# Side-chain replacements in a minibinder against a Paenibacillus WG repeat protein

The target was a WG containing repeat family protein from Paenibacillus.

Target sequence: MDETGNVVIPPQFSSVSPFSEGLAGVSIDGDKYGFINKLGEFVIPPQYYQVKDFSEGLAGFRFKTGGKWGYLNSLGEAVIRPKFQTVWAFVDGLAPVESKDRYGYIDRKGRYVLKNVFNTAHELKSGLGLVTYDGEWGYIDRYGHWVYKPNPG

Starting binder sequence: DKRSRRMKDKMIVKFIPELLDKFGEKAHPFIYEFLREVNSNDLTIEQLRELQKKYREKAEKALQ

Backbone model:
Amino acid sequence: MDETGNVVIPPQFSSVSPFSEGLAGVSIDGDKYGFINKLGEFVIPPQYYQVKDFSEGLAGFRFKTGGKWGYLNSLGEAVIRPKFQTVWAFVDGLAPVESKDRYGYIDRKGRYVLKNVFNTAHELKSGLGLVTYDGEWGYIDRYGHWVYKPNPG
Amino acid sequence: DKRSRRMKDKMIVKFIPELLDKFGEKAHPFIYEFLREVNSNDLTIEQLRELQKKYREKAEKALQ
Repeated sequence: MDETGNVVIPPQFSSVSPFSEGLAGVSIDGDKYGFINKLGEFVIPPQYYQVKDFSEGLAGFRFKTGGKWGYLNSLGEAVIRPKFQTVWAFVDGLAPVESKDRYGYIDRKGRYVLKNVFNTAHELKSGLGLVTYDGEWGYIDRYGHWVYKPNPG
Repeated sequence: DKRSRRMKDKMIVKFIPELLDKFGEKAHPFIYEFLREVNSNDLTIEQLRELQKKYREKAEKALQ
């Protein structure tokens, strides 16, 4: 109930993602996504076609189907403007992203630590990023150095 | 085919974190040798499963 005694019935959520870092991506009536806090209150109003979970203070978002992905902060600000074909979560300060049909790793400011040269790239695990390059598996550390570099030929 | 390759990729993506979760950075030499064999051979799914078993056991013996 609000201060006037009226019952405040929040909109029915048609989709609710798990909470991550205190926020959950939700849509109203199958439309645009925003983020709610654990009290069910919108912190970021519905305005995105699709969002991903928050990780390390950033969440992937895009404005339309077939559109590019960017990252927003917990205030709803686009810290990294939409420009990637695919984005994944930040882990240990890096996120794998796809541009020009190749994956690379970016920092939280959207700057490449490893340029988009990989066929596939995976979120860091225990400081290592598992990738494919020219069809062969390898892995890099969080600083962009090869721990195991595949032999290209 | 693409379906078989996707399955093998998923197996590899799951296996590397398994070793790292269990042994930490001490797993690196075993992961390195595992990936070298994967890159050097066109393994069937069953051969990949056996390779994973081989390196899981080698790491367990050496590090536990």

All structures were predicted, and all changes in binding were scored computationally rather than measured.

## N39L

N39L ranked far lower than the starting sequence, which served as the working design until a variant scored above it. Binder N39, on helix 2, had rested against target E136 and hydrogen-bonded to the backbone of target W137. A leucine side chain cannot make that bond, which may explain why the variant had no reliable predicted placement.

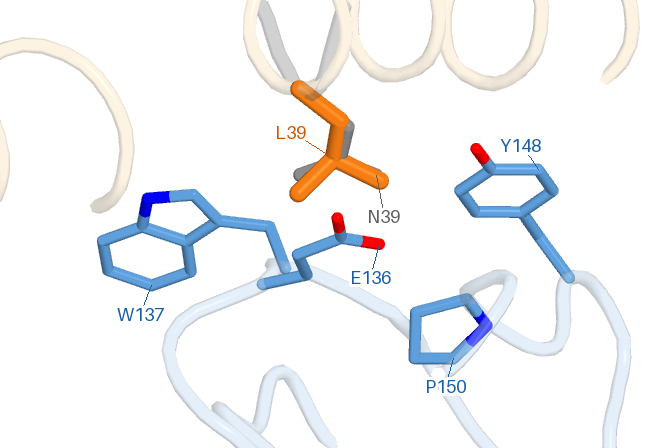
N39L laid onto the earlier design's pose, with the old side chain gray, the new one orange, and target E136, W137, Y148 and P150 blue. In every panel, a dashed line is a polar contact in that particular model; a bond that most other predictions lack is treated as absent in the text.

## D21M+H28L

The D21M+H28L variant also scored far below the working design. Binder D21, on helix 1, had formed a salt bridge with target K125, while binder H28, on helix 2, had touched target L128. Methionine removed the charge needed for that bridge, but with two replacements and an uncertain complex, neither could be singled out.

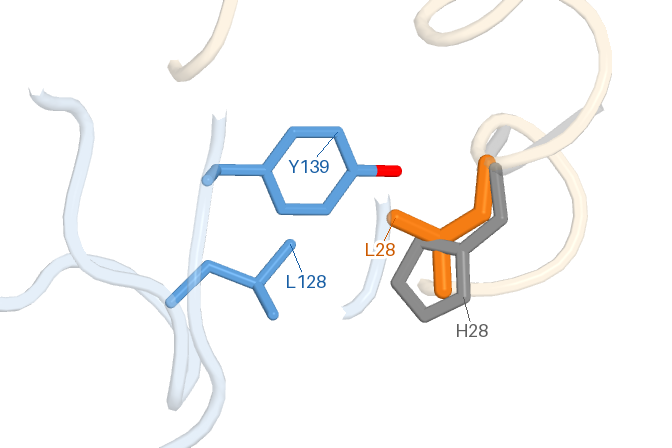
H28L overlaid on the earlier pose, beside target L128 and Y139.

## I12E+Y32K

Together, I12E+Y32K ranked lower than the working design. Binder I12, on helix 1, had leaned on target W137, and binder Y32, on helix 2, on target Y148. Charged side chains are plausibly poorer covers for these aromatic surfaces, although the new pose was too doubtful to show what either did.

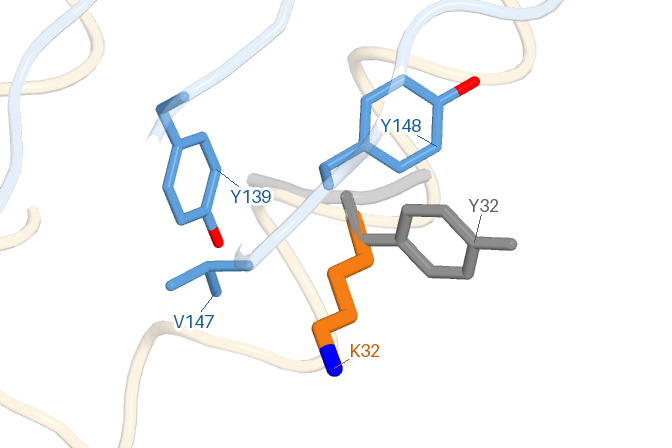
Y32K with target Y139, V147 and Y148.

## L35F

L35F scored below the working design. Binder L35, on helix 2, had nestled among target W137, Y139 and Y148. Phenylalanine kept the hydrophobic character but added a larger, rigid ring that may not have fitted between them. No dependable pose emerged to confirm this.

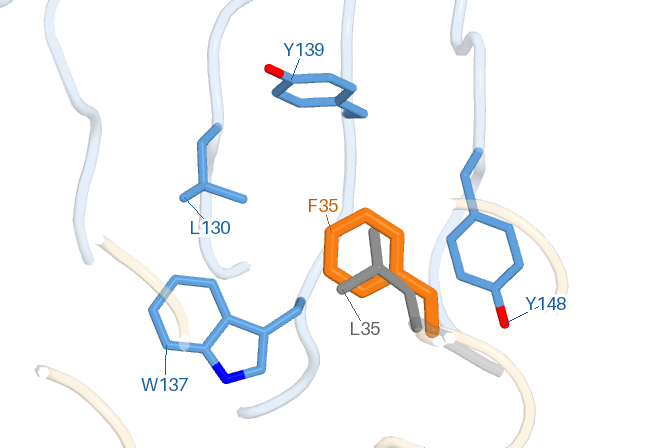
L35F among target L130, W137, Y139 and Y148.

## D21E+N39H

With D21E+N39H, the binder ranked far lower than the working design. Glutamate kept the charge that had paired with target K125 but lengthened its reach, and histidine put a ring where an amide had bonded to the target's W137 backbone. Either could have upset the geometry of a polar contact, and the binding mode was left unresolved.

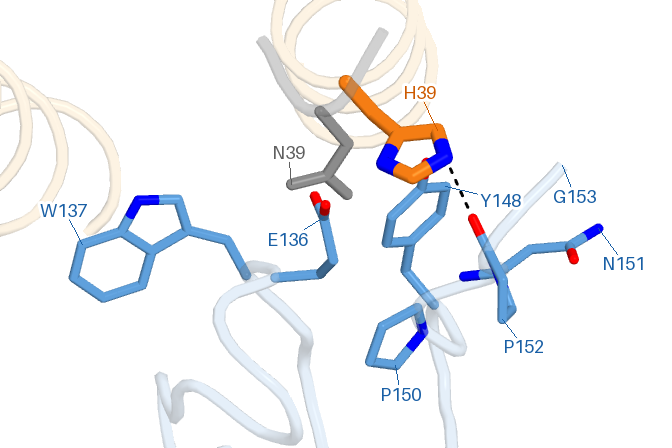
N39H near target E136, W137, Y148 and P150 through G153.

## P17I

The P17I replacement scored below the working design. Binder P17 had sat within helix 1 against target K125. Removing a proline usually helps a helix, yet isoleucine brought no net benefit. With no trustworthy placement for the variant, the contacts did not explain why.

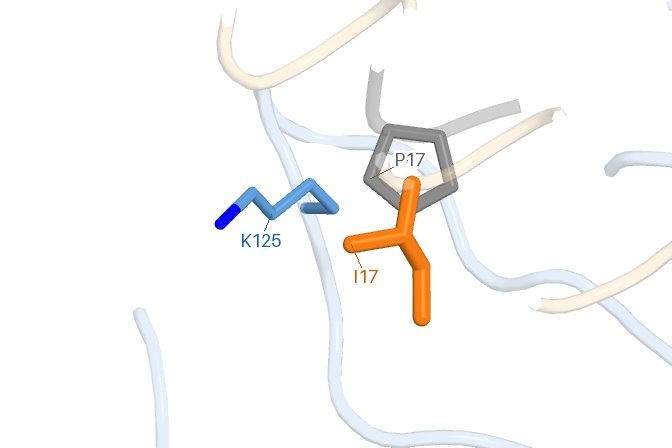
P17I beside target K125.

## D9F+V13E

D9F+V13E ranked about level with the working design and was not kept. On helix 1, binder D9 had touched only target W137, whereas F9 also reached target T120 and T132. Binder V13 had contacted target H122, L130 and W137, while E13 kept only H122, adding a hydrogen bond to it. Broader coverage by the ring may have offset the lost valine packing, though neither replacement was tested alone.

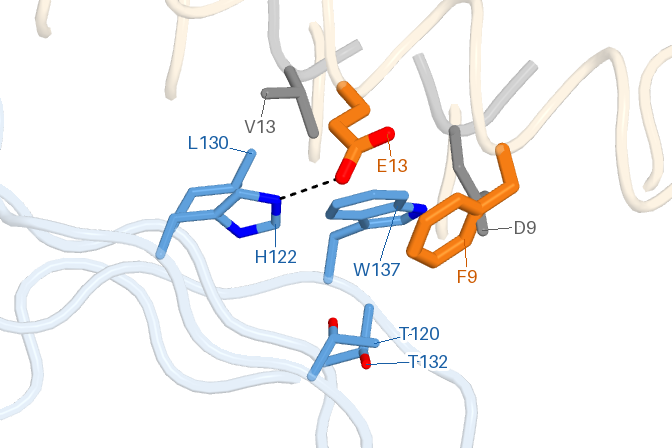
D9F+V13E with target T120, H122, L130, T132 and W137.

## I31V+N39T

The I31V+N39T pair ranked lower than the working design. Binder I31, on helix 2, had met target Y139, and valine offered less bulk for that contact. Threonine remained polar but may have been too short to reach the target's W137 backbone as binder N39 had. The predicted arrangement was unreliable, so both explanations stayed tentative.

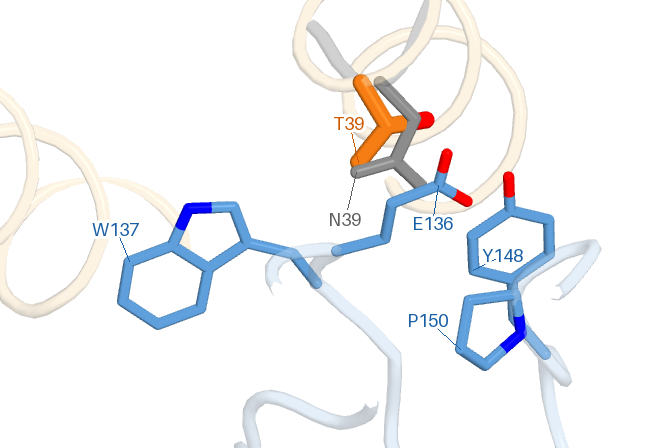
N39T superimposed on the earlier pose, near target E136, W137, Y148 and P150.

## N39H

On its own, N39H scored below the working design. The binder could not be placed with confidence, and histidine seemed a poor substitute for asparagine at the target's W137 backbone despite being able to hydrogen-bond. The drop was smaller than with D21E+N39H, suggesting that D21E had carried a cost in that pair.

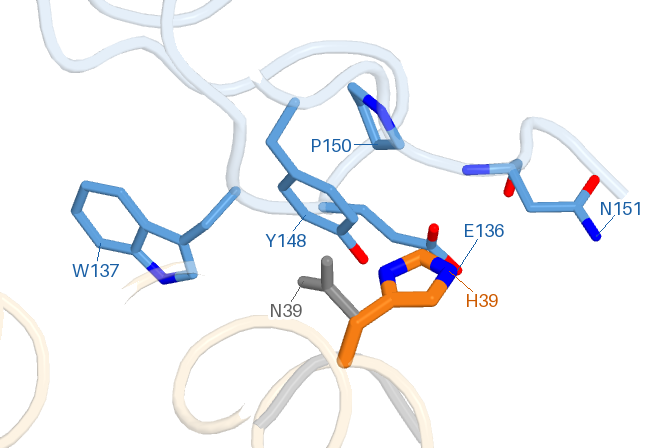
N39H laid onto the earlier pose, with target E136, W137, Y148, P150 and N151.

## Y32F

Y32F ranked higher and became the working design. Binder Y32 had contacted target Y148, and F32 kept that contact while adding target Y139 and V147. Elsewhere, binder L20 lost touch with target L128. Dropping the hydroxyl probably let the ring settle into this largely nonpolar patch, consistent with the lower rank of the variant carrying lysine here.

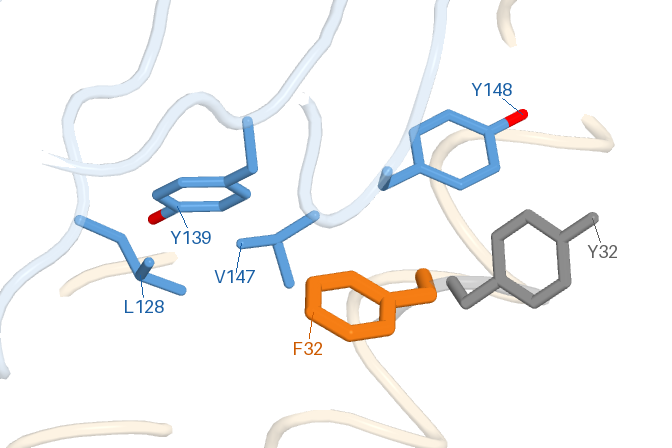
Y32F among target L128, Y139, V147 and Y148.

## P17N

Added on top of Y32F, P17N scored far above the working design and was carried forward. Binder N17 lay against target K125, just as proline had, so the contact changes came elsewhere. Binder H28 reached target S126 and binder N39 gained a hydrogen bond to target Y148, while binder I16 and I31 lost contact with target Y139.

Relieving the proline's constraint may have let the helices reseat. Since isoleucine had ranked lower, however, the new side chain mattered too, and a small polar amide perhaps suited the neighboring lysine better.

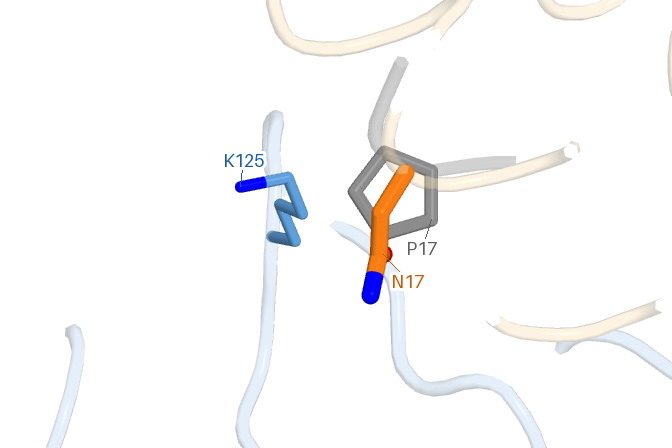
P17N next to target K125.

## I16H

I16H ranked lower than the new working design. Binder I16, on helix 1, had rested on target L130. H16 retained that contact and both touched and hydrogen-bonded to target Y139.

Binder L20, I31 and F32 gained contacts with target S126, Y139 and L128, respectively. Meanwhile, binder H28 left target S126, and a backbone hydrogen bond between binder R36 and target Y148 disappeared. Those losses, or the cost of partly burying a polar ring, may have outweighed the additions.

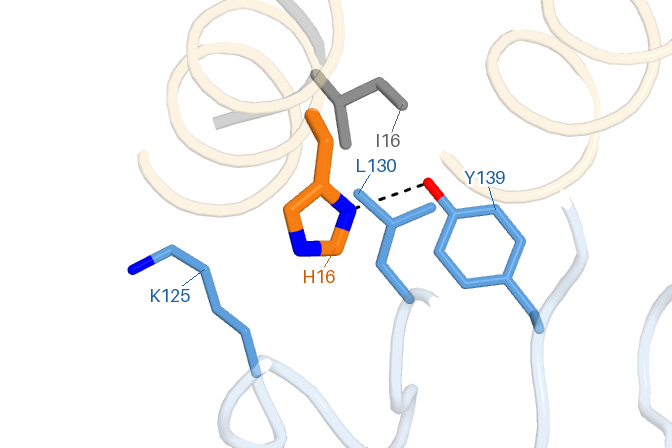
I16H with target K125, L130 and Y139.

## D9Y+I12V

D9Y+I12V scored above the working design, and both replacements joined P17N+Y32F. Where binder D9 had met only target W137, Y9 also lay against target T120 and H122 and hydrogen-bonded to both. The smaller binder V12 still touched target W137.

Binder I31 regained target Y139 and binder F32 reached target L128, while binder R5 lost its hydrogen bond to the target's G135 backbone. Tyrosine's ring and hydroxyl appeared well matched to this mixed aromatic and polar surface, but the variant did not separate its effect from valine's.

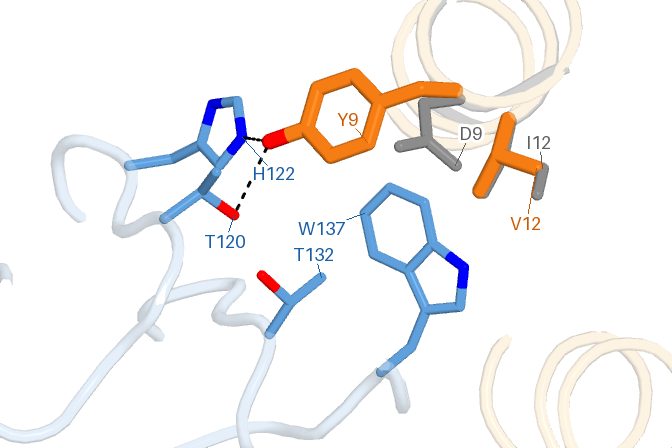
D9Y+I12V with target T120, H122, T132 and W137.

## D21S

D21S left the binder ranking lower than the working design. Binder D21 had still held its salt bridge with target K125, whereas the short, neutral serine only grazed the lysine. Losing the charge pair was the likely cost.

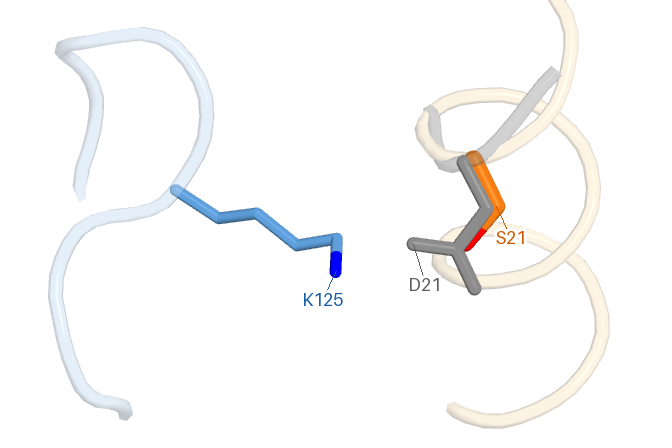
D21S beside target K125.

## Y9L

Y9L scored far below the working design. Binder L9 still touched target W137 but gave up the packing and hydrogen bonds with target T120 and H122. This single replacement showed that tyrosine mattered in this design, probably because it engaged the polar residues as well as the tryptophan.

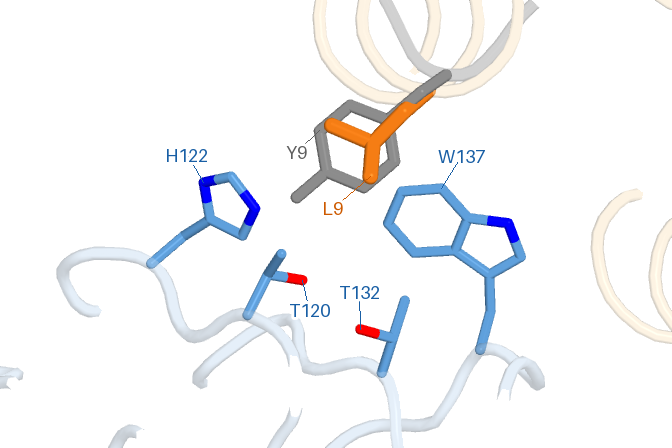
Y9L near target T120, H122, T132 and W137.

## V12L+L35Y

The V12L+L35Y variant ranked far lower than the working design. Binder V12 and L35 had both met target W137, with L35 also touching target Y139. Both side chains grew, and no convincing complex was predicted. Crowding at binder position 35 would agree with the L35F result, but a cost from V12L could not be excluded.

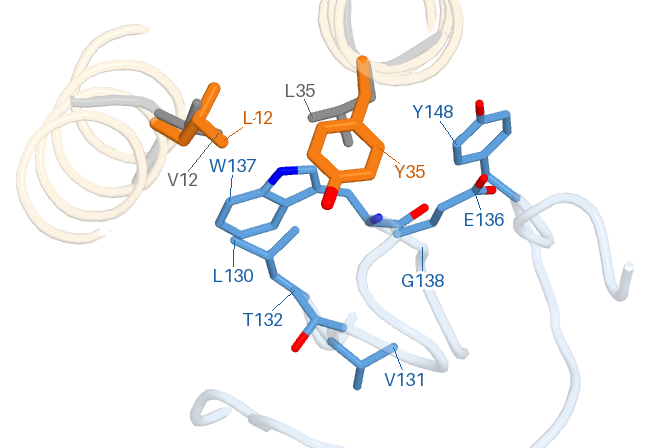
V12L+L35Y overlaid on the earlier pose, with target residues including L130, T132, W137 and Y148.

## D21R

D21R scored far below the working design. The salt bridge with target K125 vanished, and binder R21 found no lasting partner on the target. Placing a positive charge near the lysine probably added repulsion, which would explain a larger drop than with neutral serine.

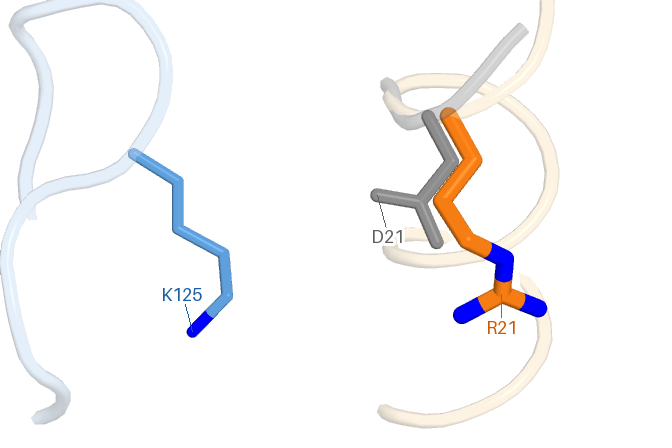
D21R near target K125.

## D9Y+I12V+P17N+Y32F

The best design overall carried D9Y+I12V+P17N+Y32F. It ranked far higher than the start, and its interface was predicted with confidence.

Final binder sequence: DKRSRRMKYKMVVKFINELLDKFGEKAHPFIFEFLREVNSNDLTIEQLRELQKKYREKAEKALQ

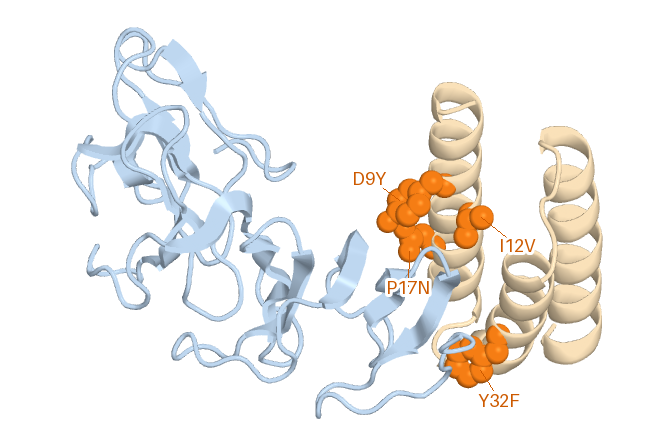
The whole final complex, with the target pale blue, the binder pale orange, and the side chains that differ from the start as orange spheres.

## What the predictions favored

On binder helix 1, the predictions favored tyrosine at position 9, bridging target T120, H122 and W137. Aliphatic side chains sat alongside it, with binder V12 and V13 against target W137 and binder I16 against target L130. Near target K125, the preferred binder residues were a small polar asparagine at 17 and a negatively charged aspartate at 21.

On binder helix 2, they favored phenylalanine at 32 for the patch formed by target L128, Y139, V147 and Y148. They also favored leucine at 35, against target W137 and Y139, and asparagine at 39, hydrogen-bonding to the target's W137 backbone and to Y148. Binder H28 and I31 added packing, though neither was varied alone.

The choices to avoid in the binder, for predicted binding, were aromatic bulk at 35, histidine at 16, isoleucine or proline at 17, and leucine at 9. Every variant that replaced binder D21 or N39 ranked lower, even when the new side chain was chemically similar.